# Minibinder design against Anabaena CcbP

The target is CcbP, a calcium-binding protein from the bacterium Anabaena: MENKKIQQTNKSREKRIYDEIIVDCYDEIEQMMGWWYYLDNTLKFPFTAKCIKTKNISPLKIGETVKAIGMGALEDCESDMFVIIEWCGRKLGVPFAQLEPAKSHTQAGQVAEDWRYWSRH

The starting design is a helical minibinder of 69 residues: MKKSSKKERRKAVARIIKRLFGKLGLSKEDAEAVEKAEDVEEMLELLEEAEKKAKDKKFVRSLMKLLKQ

Folding the sequences together gives this model.
């Protein structure tokens, strides 16, 4: 039951990704531009998020709450998607994959899961 | 991390504009002009004009910044 539900969710996720987010993209640069455009239009900045994984390039710890205020610059997102957060009175870019939007049952939460799924595979 | 070449970025910008022109508030003719640009300088000039009429000015500006790298 649980494995079948997970497989059905992933099929639905892949359909959104390939039919909408990166449709007609042929190379990695086009795919990342498609993702950037989609994220910029769907995440509804600003939003509250929680760190759910650590990354060597990021100071965030699991459980920390941050305010995401915008996408990282497109030219900085050729290899990963970064969002700009307010953290300790400063602004910095962190990998979007580190973050779970506080309202995870919304489109933002779905997109965050879609991005983590795509970036792993 | 590998960084794309200017040629690769120009081709990608042309293709993304061709795909998204309607959502960006641009005409098909605008997208075709960008695709036919002979070099980055011409493409940037066309994008500057496109930005003025675009619904999504932020994305068009972001593409221009990517090309200038």

The site on the target combines nonpolar and aromatic helical residues (Ile29, Met33, Trp36, Tyr37, Leu74), acidic residues (Glu30, Asp40, Glu75, Glu78) and a loop running from Val23 to Asp27. The binder faces it mainly with helices 1 and 4. Every structure and outcome here is computed, and none rests on a binding measurement.

Each mutant is built on the best design so far, the incumbent, and compared with it. Edits always refer to binder residues.

## Helices 1 and 4 and the target's acidic residues

Val13→Glu, Arg15→Gly, Lys23→Tyr and Leu66→Val together are predicted to be strongly deleterious. The mutant has no reliable pose, so only the old contacts offer clues. Arg15 lies against the target's Tyr26 and forms a salt bridge with Glu30, while Leu66 rests on Leu74, Glu75 and Glu78. Glycine cannot supply that bridge and tends to loosen helices, but any of the edits could be responsible.

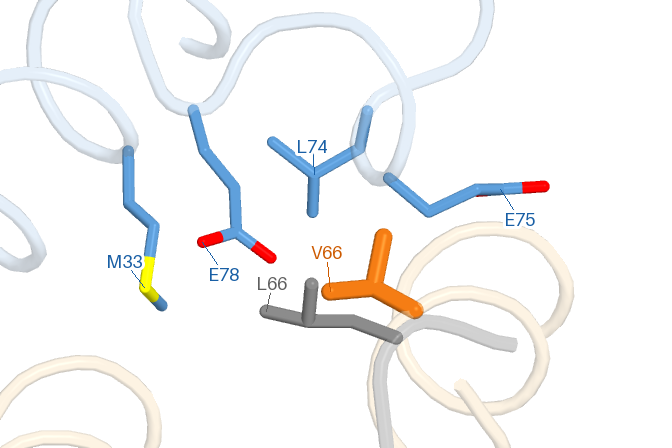
Leu66→Val, laid onto the earlier design's pose, with the old side chain in gray, the new one in orange and the target's Met33, Leu74, Glu75 and Glu78 in blue. Here and below, any dashes link polar atoms that lie close in one sampled model; the text counts only contacts that most of the models share.

With Arg19→Phe and Asp56→Ser, the binder falls far behind in the prediction. Arg19, on helix 1, donates a hydrogen bond to the backbone of the target's Val23. Phenylalanine touches Val23 and Cys25 but cannot make that bond, a plausible cost beside a polar loop. Binder loop position 56 only grazes the target with either side chain.

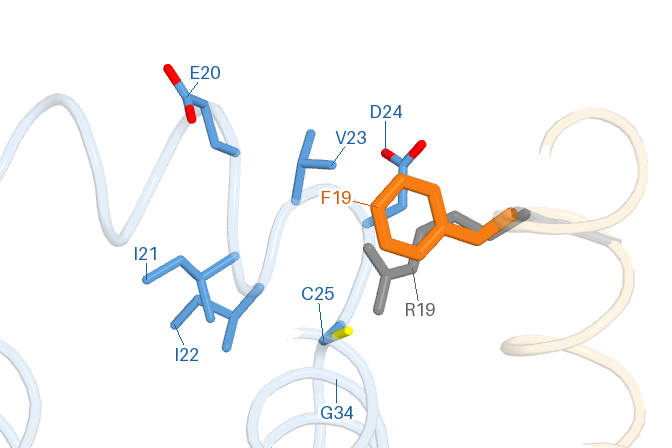
Arg19→Phe beside the target loop around Val23, Asp24 and Cys25.

The pair Lys58→Arg and Gln69→Lys is predicted to be neutral. On helix 4, arginine keeps the lysine's salt bridge to the target's Asp40. At the binder's C-terminus, Lys69 trades packing on the target's Glu75 for a hydrogen bond to its backbone and a salt bridge with Glu78. A flexible, exposed chain end may gain little from such pairing.

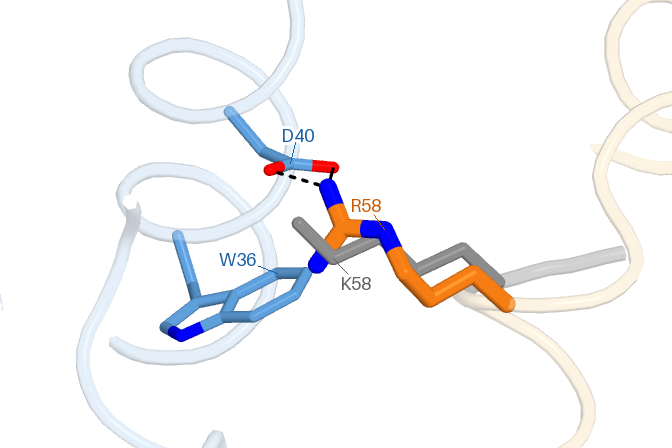
Lys58→Arg with the target's Trp36 and Asp40.

Combining Glu8→His with Lys58→Arg also leaves predicted binding about unchanged. His8, on helix 1, keeps the contact with the target's Ile29 and adds a hydrogen bond to Asp27. Arg58 again pairs with Asp40, suggesting that either positive side chain serves there. The starting design remains the incumbent.

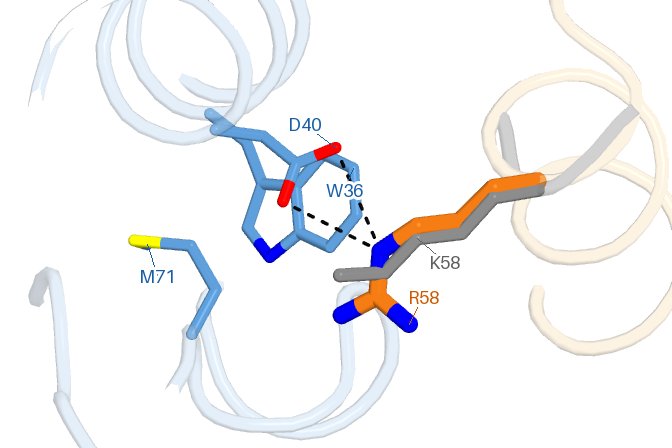
Lys58→Arg near the target's Trp36, Asp40 and Met71.

## The surface around Trp36, Tyr37 and Leu74

Ser4→Ala with Ser62→Ala comes out level in the prediction. In the binder's N-terminal loop, Ala4 still touches the target's Ile29 but loses the serine's hydrogen bonds to Glu78. Ala62, on helix 4, sits against the target's Trp36 and Leu74 as the serine does, and binder Lys65 gains a salt bridge with Glu75. A loss and a gain may be cancelling.

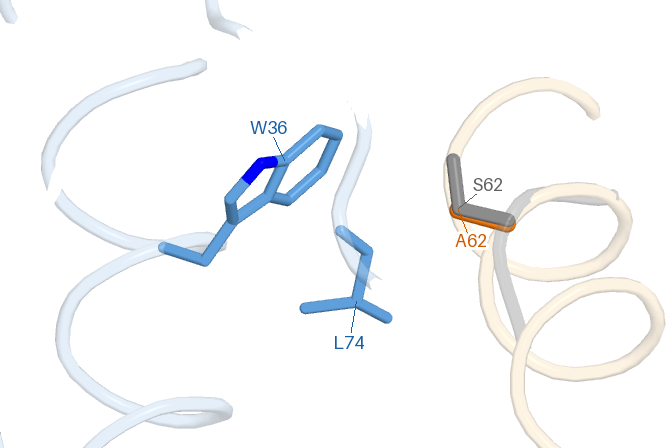
Ser62→Ala against the target's Trp36 and Leu74.

Ser62→Ala with Leu63→Ile is predicted to stabilize the complex, and this mutant becomes the incumbent. Alanine favors helices and suits the nonpolar faces of the target's Trp36 and Leu74. The bridge from binder Lys65 to Glu75 appears again, this time with Ser4 retained. Ile63 merely brushes the target's Leu74, so the contacts do not reveal its share of the gain.

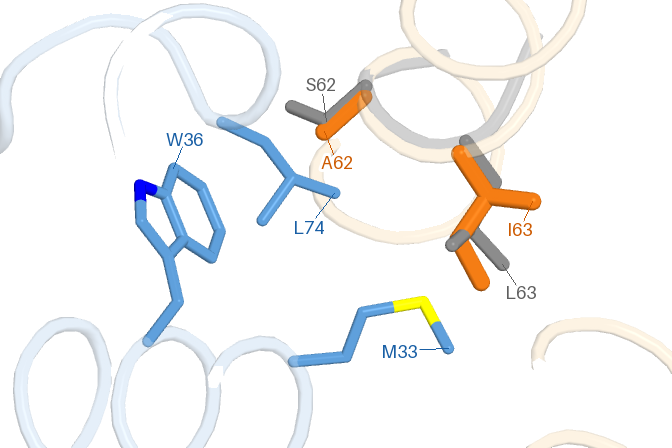
Ser62→Ala and Leu63→Ile with the target's Met33, Trp36 and Leu74.

A mutant carrying Leu24→Phe and Asp56→Glu is predicted to bind far more weakly. Phe24, on helix 1, meets the target's Tyr37 just as leucine does, and Glu56 stays at the fringe of Tyr37 and Asn41. Binder Lys65 loses its bridge to Glu75, but the contacts otherwise leave so large a drop unexplained.

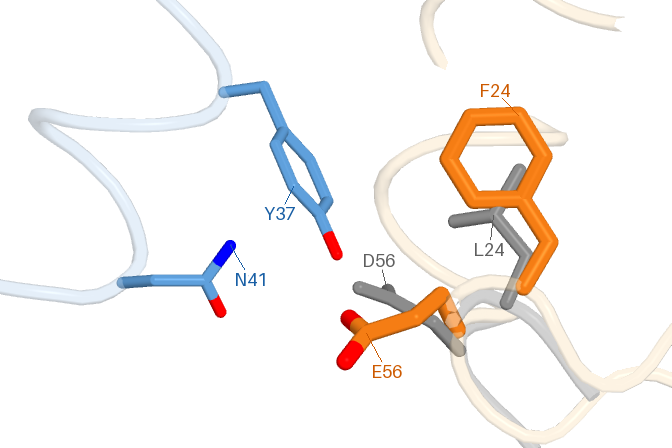
Leu24→Phe and Asp56→Glu near the target's Tyr37 and Asn41.

## Ile29, Met33 and the neighboring loop

Ile16→Ser and Leu66→Phe come out ahead in the prediction, and both are carried forward. On helix 4, Phe66 keeps the leucine's contacts with the target's Met33, Leu74, Glu75 and Glu78 and also reaches Ile29, so the ring plausibly fills this patch better. Ser16, on helix 1, still touches Met33. Binder Arg19 shifts from the target's Val23 to Cys25, while binder Lys23 settles on Tyr37 and Ile63 on Met33.

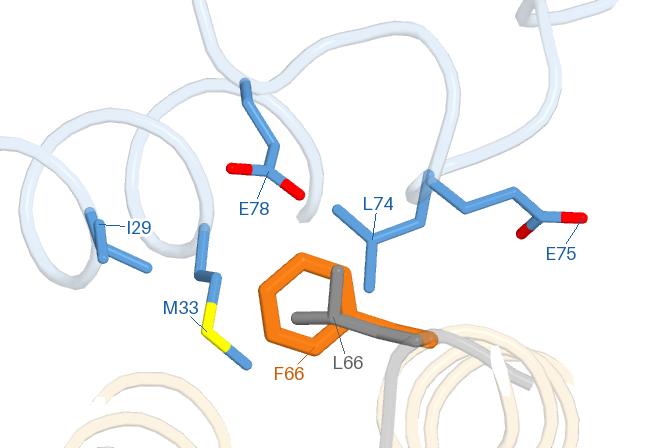
Leu66→Phe among the target's Ile29, Met33, Leu74, Glu75 and Glu78.

Ala12→Ile, Leu24→Met, Phe59→Val and Ile63→Val are together predicted to destabilize the complex severely. No dependable pose emerges. In the incumbent, these positions touch the target's Ile29, Tyr37, the Trp36–Tyr37 pair and Met33, respectively. Isoleucine may crowd position 12, and valine would cover less aromatic surface than Phe59, though the effects cannot be separated.

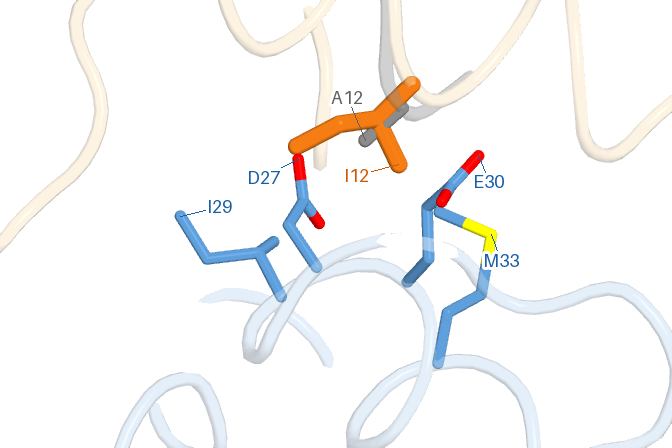
Ala12→Ile with the target's Asp27, Ile29, Glu30 and Met33.

Lys3→Arg plus Ser16→Trp is predicted to weaken binding greatly. Arg3, in the N-terminal loop, makes no lasting contact. Trp16 spreads over the target's Glu30, Met33, Gly34 and Tyr37 and hydrogen bonds to the Glu30 backbone. Meanwhile binder Arg19 leaves Cys25, and binder Lys23 and Leu24 leave Tyr37. The bulky ring seems to gain its contacts by displacing its neighbors.

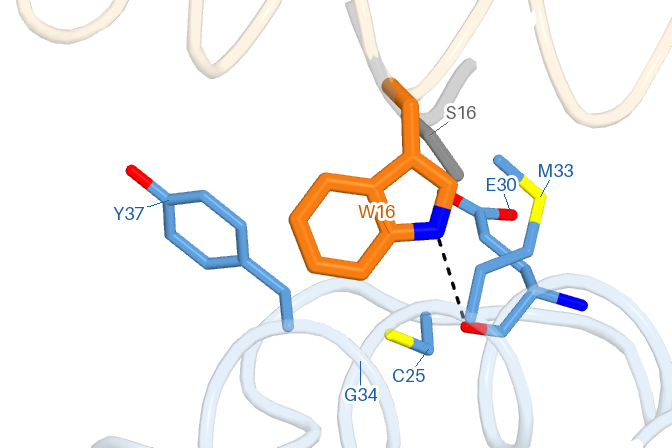
Ser16→Trp with the target's Cys25, Glu30, Met33, Gly34 and Tyr37.

For Ala12→Arg with Arg19→Ser, the predicted effect is heavily deleterious. The mutant cannot be docked with confidence. In the incumbent, Arg19 lies along the target's Asp24 and Cys25 and forms a salt bridge with Glu30, which serine is too short and uncharged to replace. Arginine may also be too large for the space Ala12 occupies beside the target's Ile29.

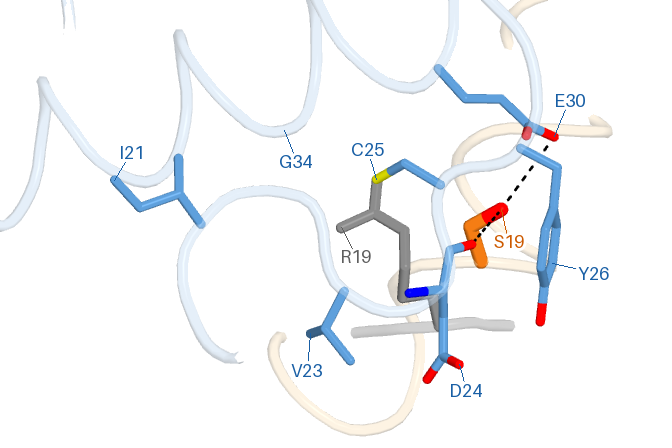
Arg19→Ser with the target's Val23, Asp24, Cys25, Tyr26 and Glu30.

Val13→Ile and Phe66→Leu put the binder behind in the prediction. On helix 1, Ile13 makes firmer contact with the target's Met33 than valine does. Leu66, however, no longer reaches Ile29, and binder Gln69 loses a hydrogen bond to Glu78. Removing the ring looks the likelier cause.

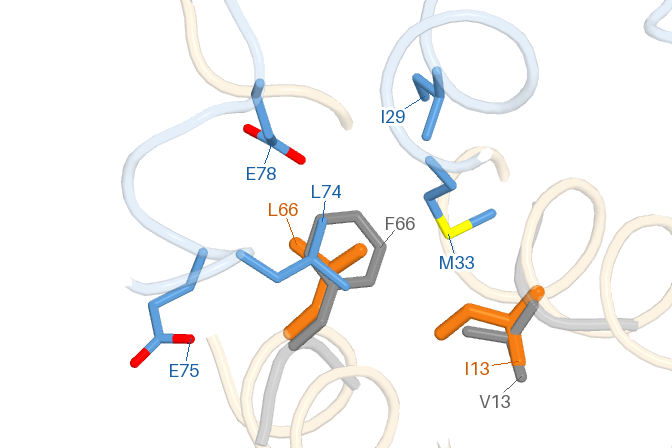
Phe66→Leu and Val13→Ile around the target's Ile29, Met33, Leu74, Glu75 and Glu78.

Arg19→Met with Leu20→Ile is predicted to bind much more weakly. Met19 still touches the target's Asp24 but gives up Cys25 and the Glu30 salt bridge, while Ile20 keeps the leucine's contact with Tyr37. Binder Arg15 also loses a bridge to Asp27, and binder Lys23 and Lys58 lose packing on Tyr37 and Asp40. As with phenylalanine and serine, the missing charge at position 19 is a reasonable suspect.

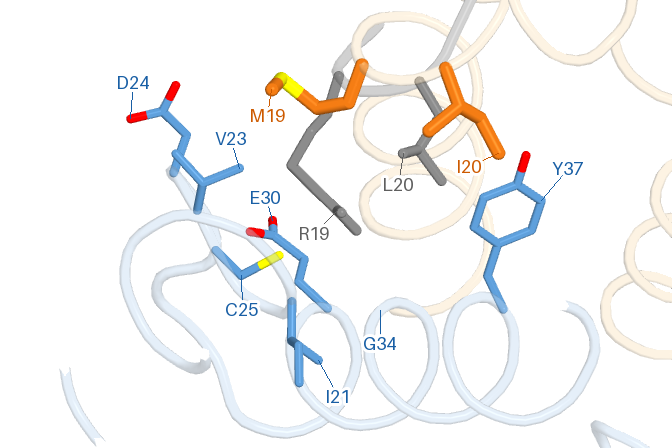
Arg19→Met and Leu20→Ile with the target's Asp24, Cys25, Glu30 and Tyr37.

Introducing Ser16→Phe and Phe66→Leu is predicted to weaken binding. Phe16 adds the target's Gly34 to its Met33 contact, whereas Leu66 misses Ile29 and Glu78. Binder Lys23, Lys58 and Ala62 lose their packing on Tyr37, Asp40 and Trp36, respectively. A ring at position 16 apparently does not make up for the one removed from 66.

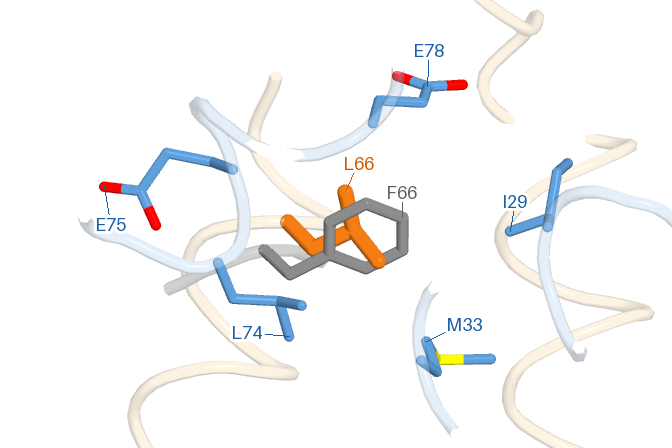
Phe66→Leu with the target's Ile29, Met33, Leu74, Glu75 and Glu78.

## The rim at Glu75 and Glu78, and nearby packing

Asp56→Leu and Gln69→Arg are predicted to destabilize the complex markedly. Locally both look favorable: Leu56 rests on the target's Tyr37, and Arg69 exchanges a hydrogen bond to Glu78 for one to the Glu75 backbone and a salt bridge with Asp76. Yet binder Arg19 loses its Glu30 bridge and binder Leu24 leaves Tyr37. Asp56 may help shape its loop, which would also fit the poor results with serine and glutamate there.

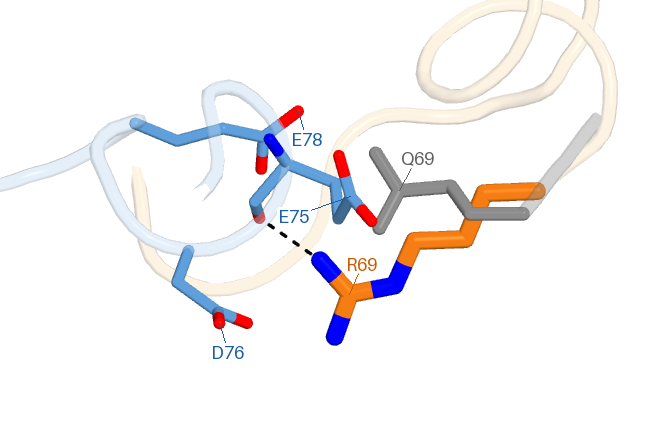
Gln69→Arg near the target's Glu75, Asp76 and Glu78.

The mutant with Lys65→Phe and Phe66→Leu comes out far behind in the prediction. Phe65, on helix 4, only skims the target's Glu75, as the incumbent's lysine does, but it removes a positive charge from beside an acidic surface. Leu66 again falls short of Ile29 and also loses Glu78, as does binder Gln69.

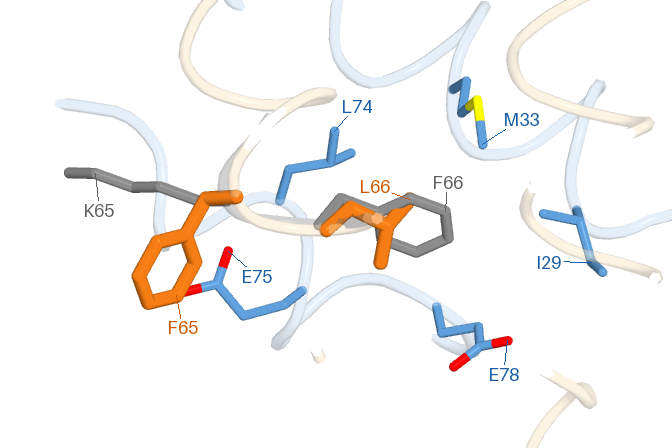
Phe66→Leu and Lys65→Phe with the target's Ile29, Met33, Leu74, Glu75 and Glu78.

With Lys2→Arg, Val13→Ile, Leu46→Val and Ala54→Ser, the binder is predicted to bind more tightly, and this mutant takes over as the incumbent. Only Ile13 touches the target steadily, lying against Met33, this time with Phe66 in place. Binder Arg9 gains a salt bridge to Glu78 as Gln69 loses its hydrogen bond there, and Phe66 moves from Met33 to Met32. Better nonpolar packing is a plausible reason, but the edits at loop positions 2 and 54 and at position 46 on helix 3 could act through the fold.

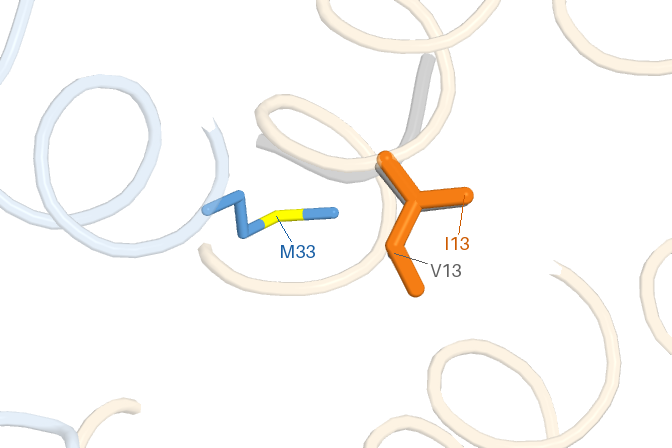
Val13→Ile beside the target's Met33.

Ser4→Ala, Lys65→Arg, Lys68→Ala and Gln69→Asn are jointly predicted to be deleterious. Ala4 gives up the hydrogen bonds to the target's Glu78, Arg65 fails to keep the lysine's salt bridge with Glu75, and the shorter Asn69 hardly reaches Glu75. Position 68 has no steady contact either way, and binder Leu24 slips off Tyr37. Since Ser4→Ala also occurs in a neutral mutant, the cost may come from several losses along the rim adding up.

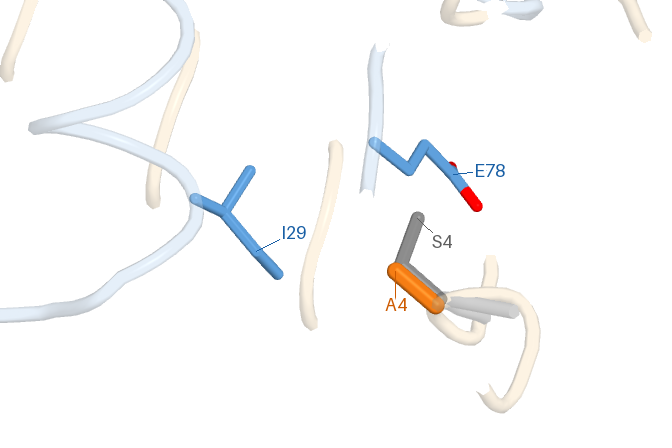
Ser4→Ala with the target's Ile29 and Glu78.

## The whole interface

The best design overall carries Lys2→Arg, Val13→Ile, Ile16→Ser, Leu46→Val, Ala54→Ser, Ser62→Ala, Leu63→Ile and Leu66→Phe. It comes out far ahead of the starting design in the prediction, with a confidently modelled interface.

Its sequence is: MRKSSKKERRKAIARSIKRLFGKLGLSKEDAEAVEKAEDVEEMLEVLEEAEKKSKDKKFVRAIMKFLKQ

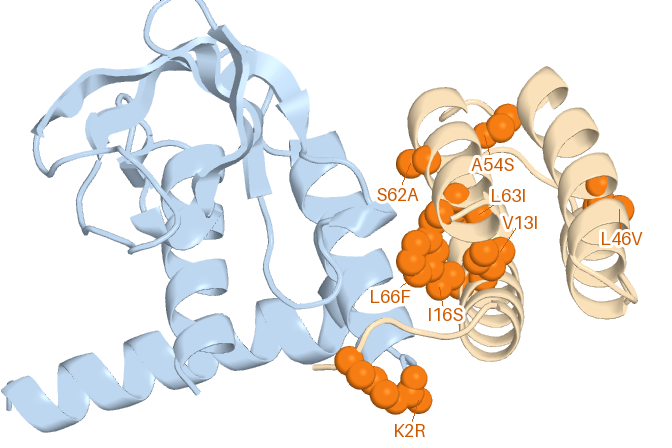
The final complex, with the target in pale blue, the binder in pale orange and the side chains that differ from the start as orange spheres.

No edit is tested alone, so the lessons rest on recurring patterns. The predictions favor a closely fitted nonpolar center. Binder Phe66 spans the target's Ile29, Met32 and Leu74, and binder Ile13 and Ile63 meet Met33. Binder Phe59 covers Trp36 and Tyr37, with Leu20, Lys23 and Leu24 also on Tyr37. Small side chains appear to suit binder positions 12, 16 and 62.

Around that center, the predictions favor positive charges and hydrogen-bond donors facing the target's acids. Binder Arg15 and Arg19 pair with Glu30, lysine or arginine at 58 with Asp40, Lys65 with Glu75, and Ser4 and Arg9 with Glu78. Binder Asp56, which hydrogen bonds to Asn41, seems worth keeping despite lying near Asp40.

The predictions argue against replacing Arg19 with an uncharged residue, shrinking Phe66, enlarging position 12 or putting an aromatic ring at 16. New salt bridges from position 69 bring no evident benefit, and an added contact is of doubtful value when neighboring residues lose their hold on Tyr37 or Glu30.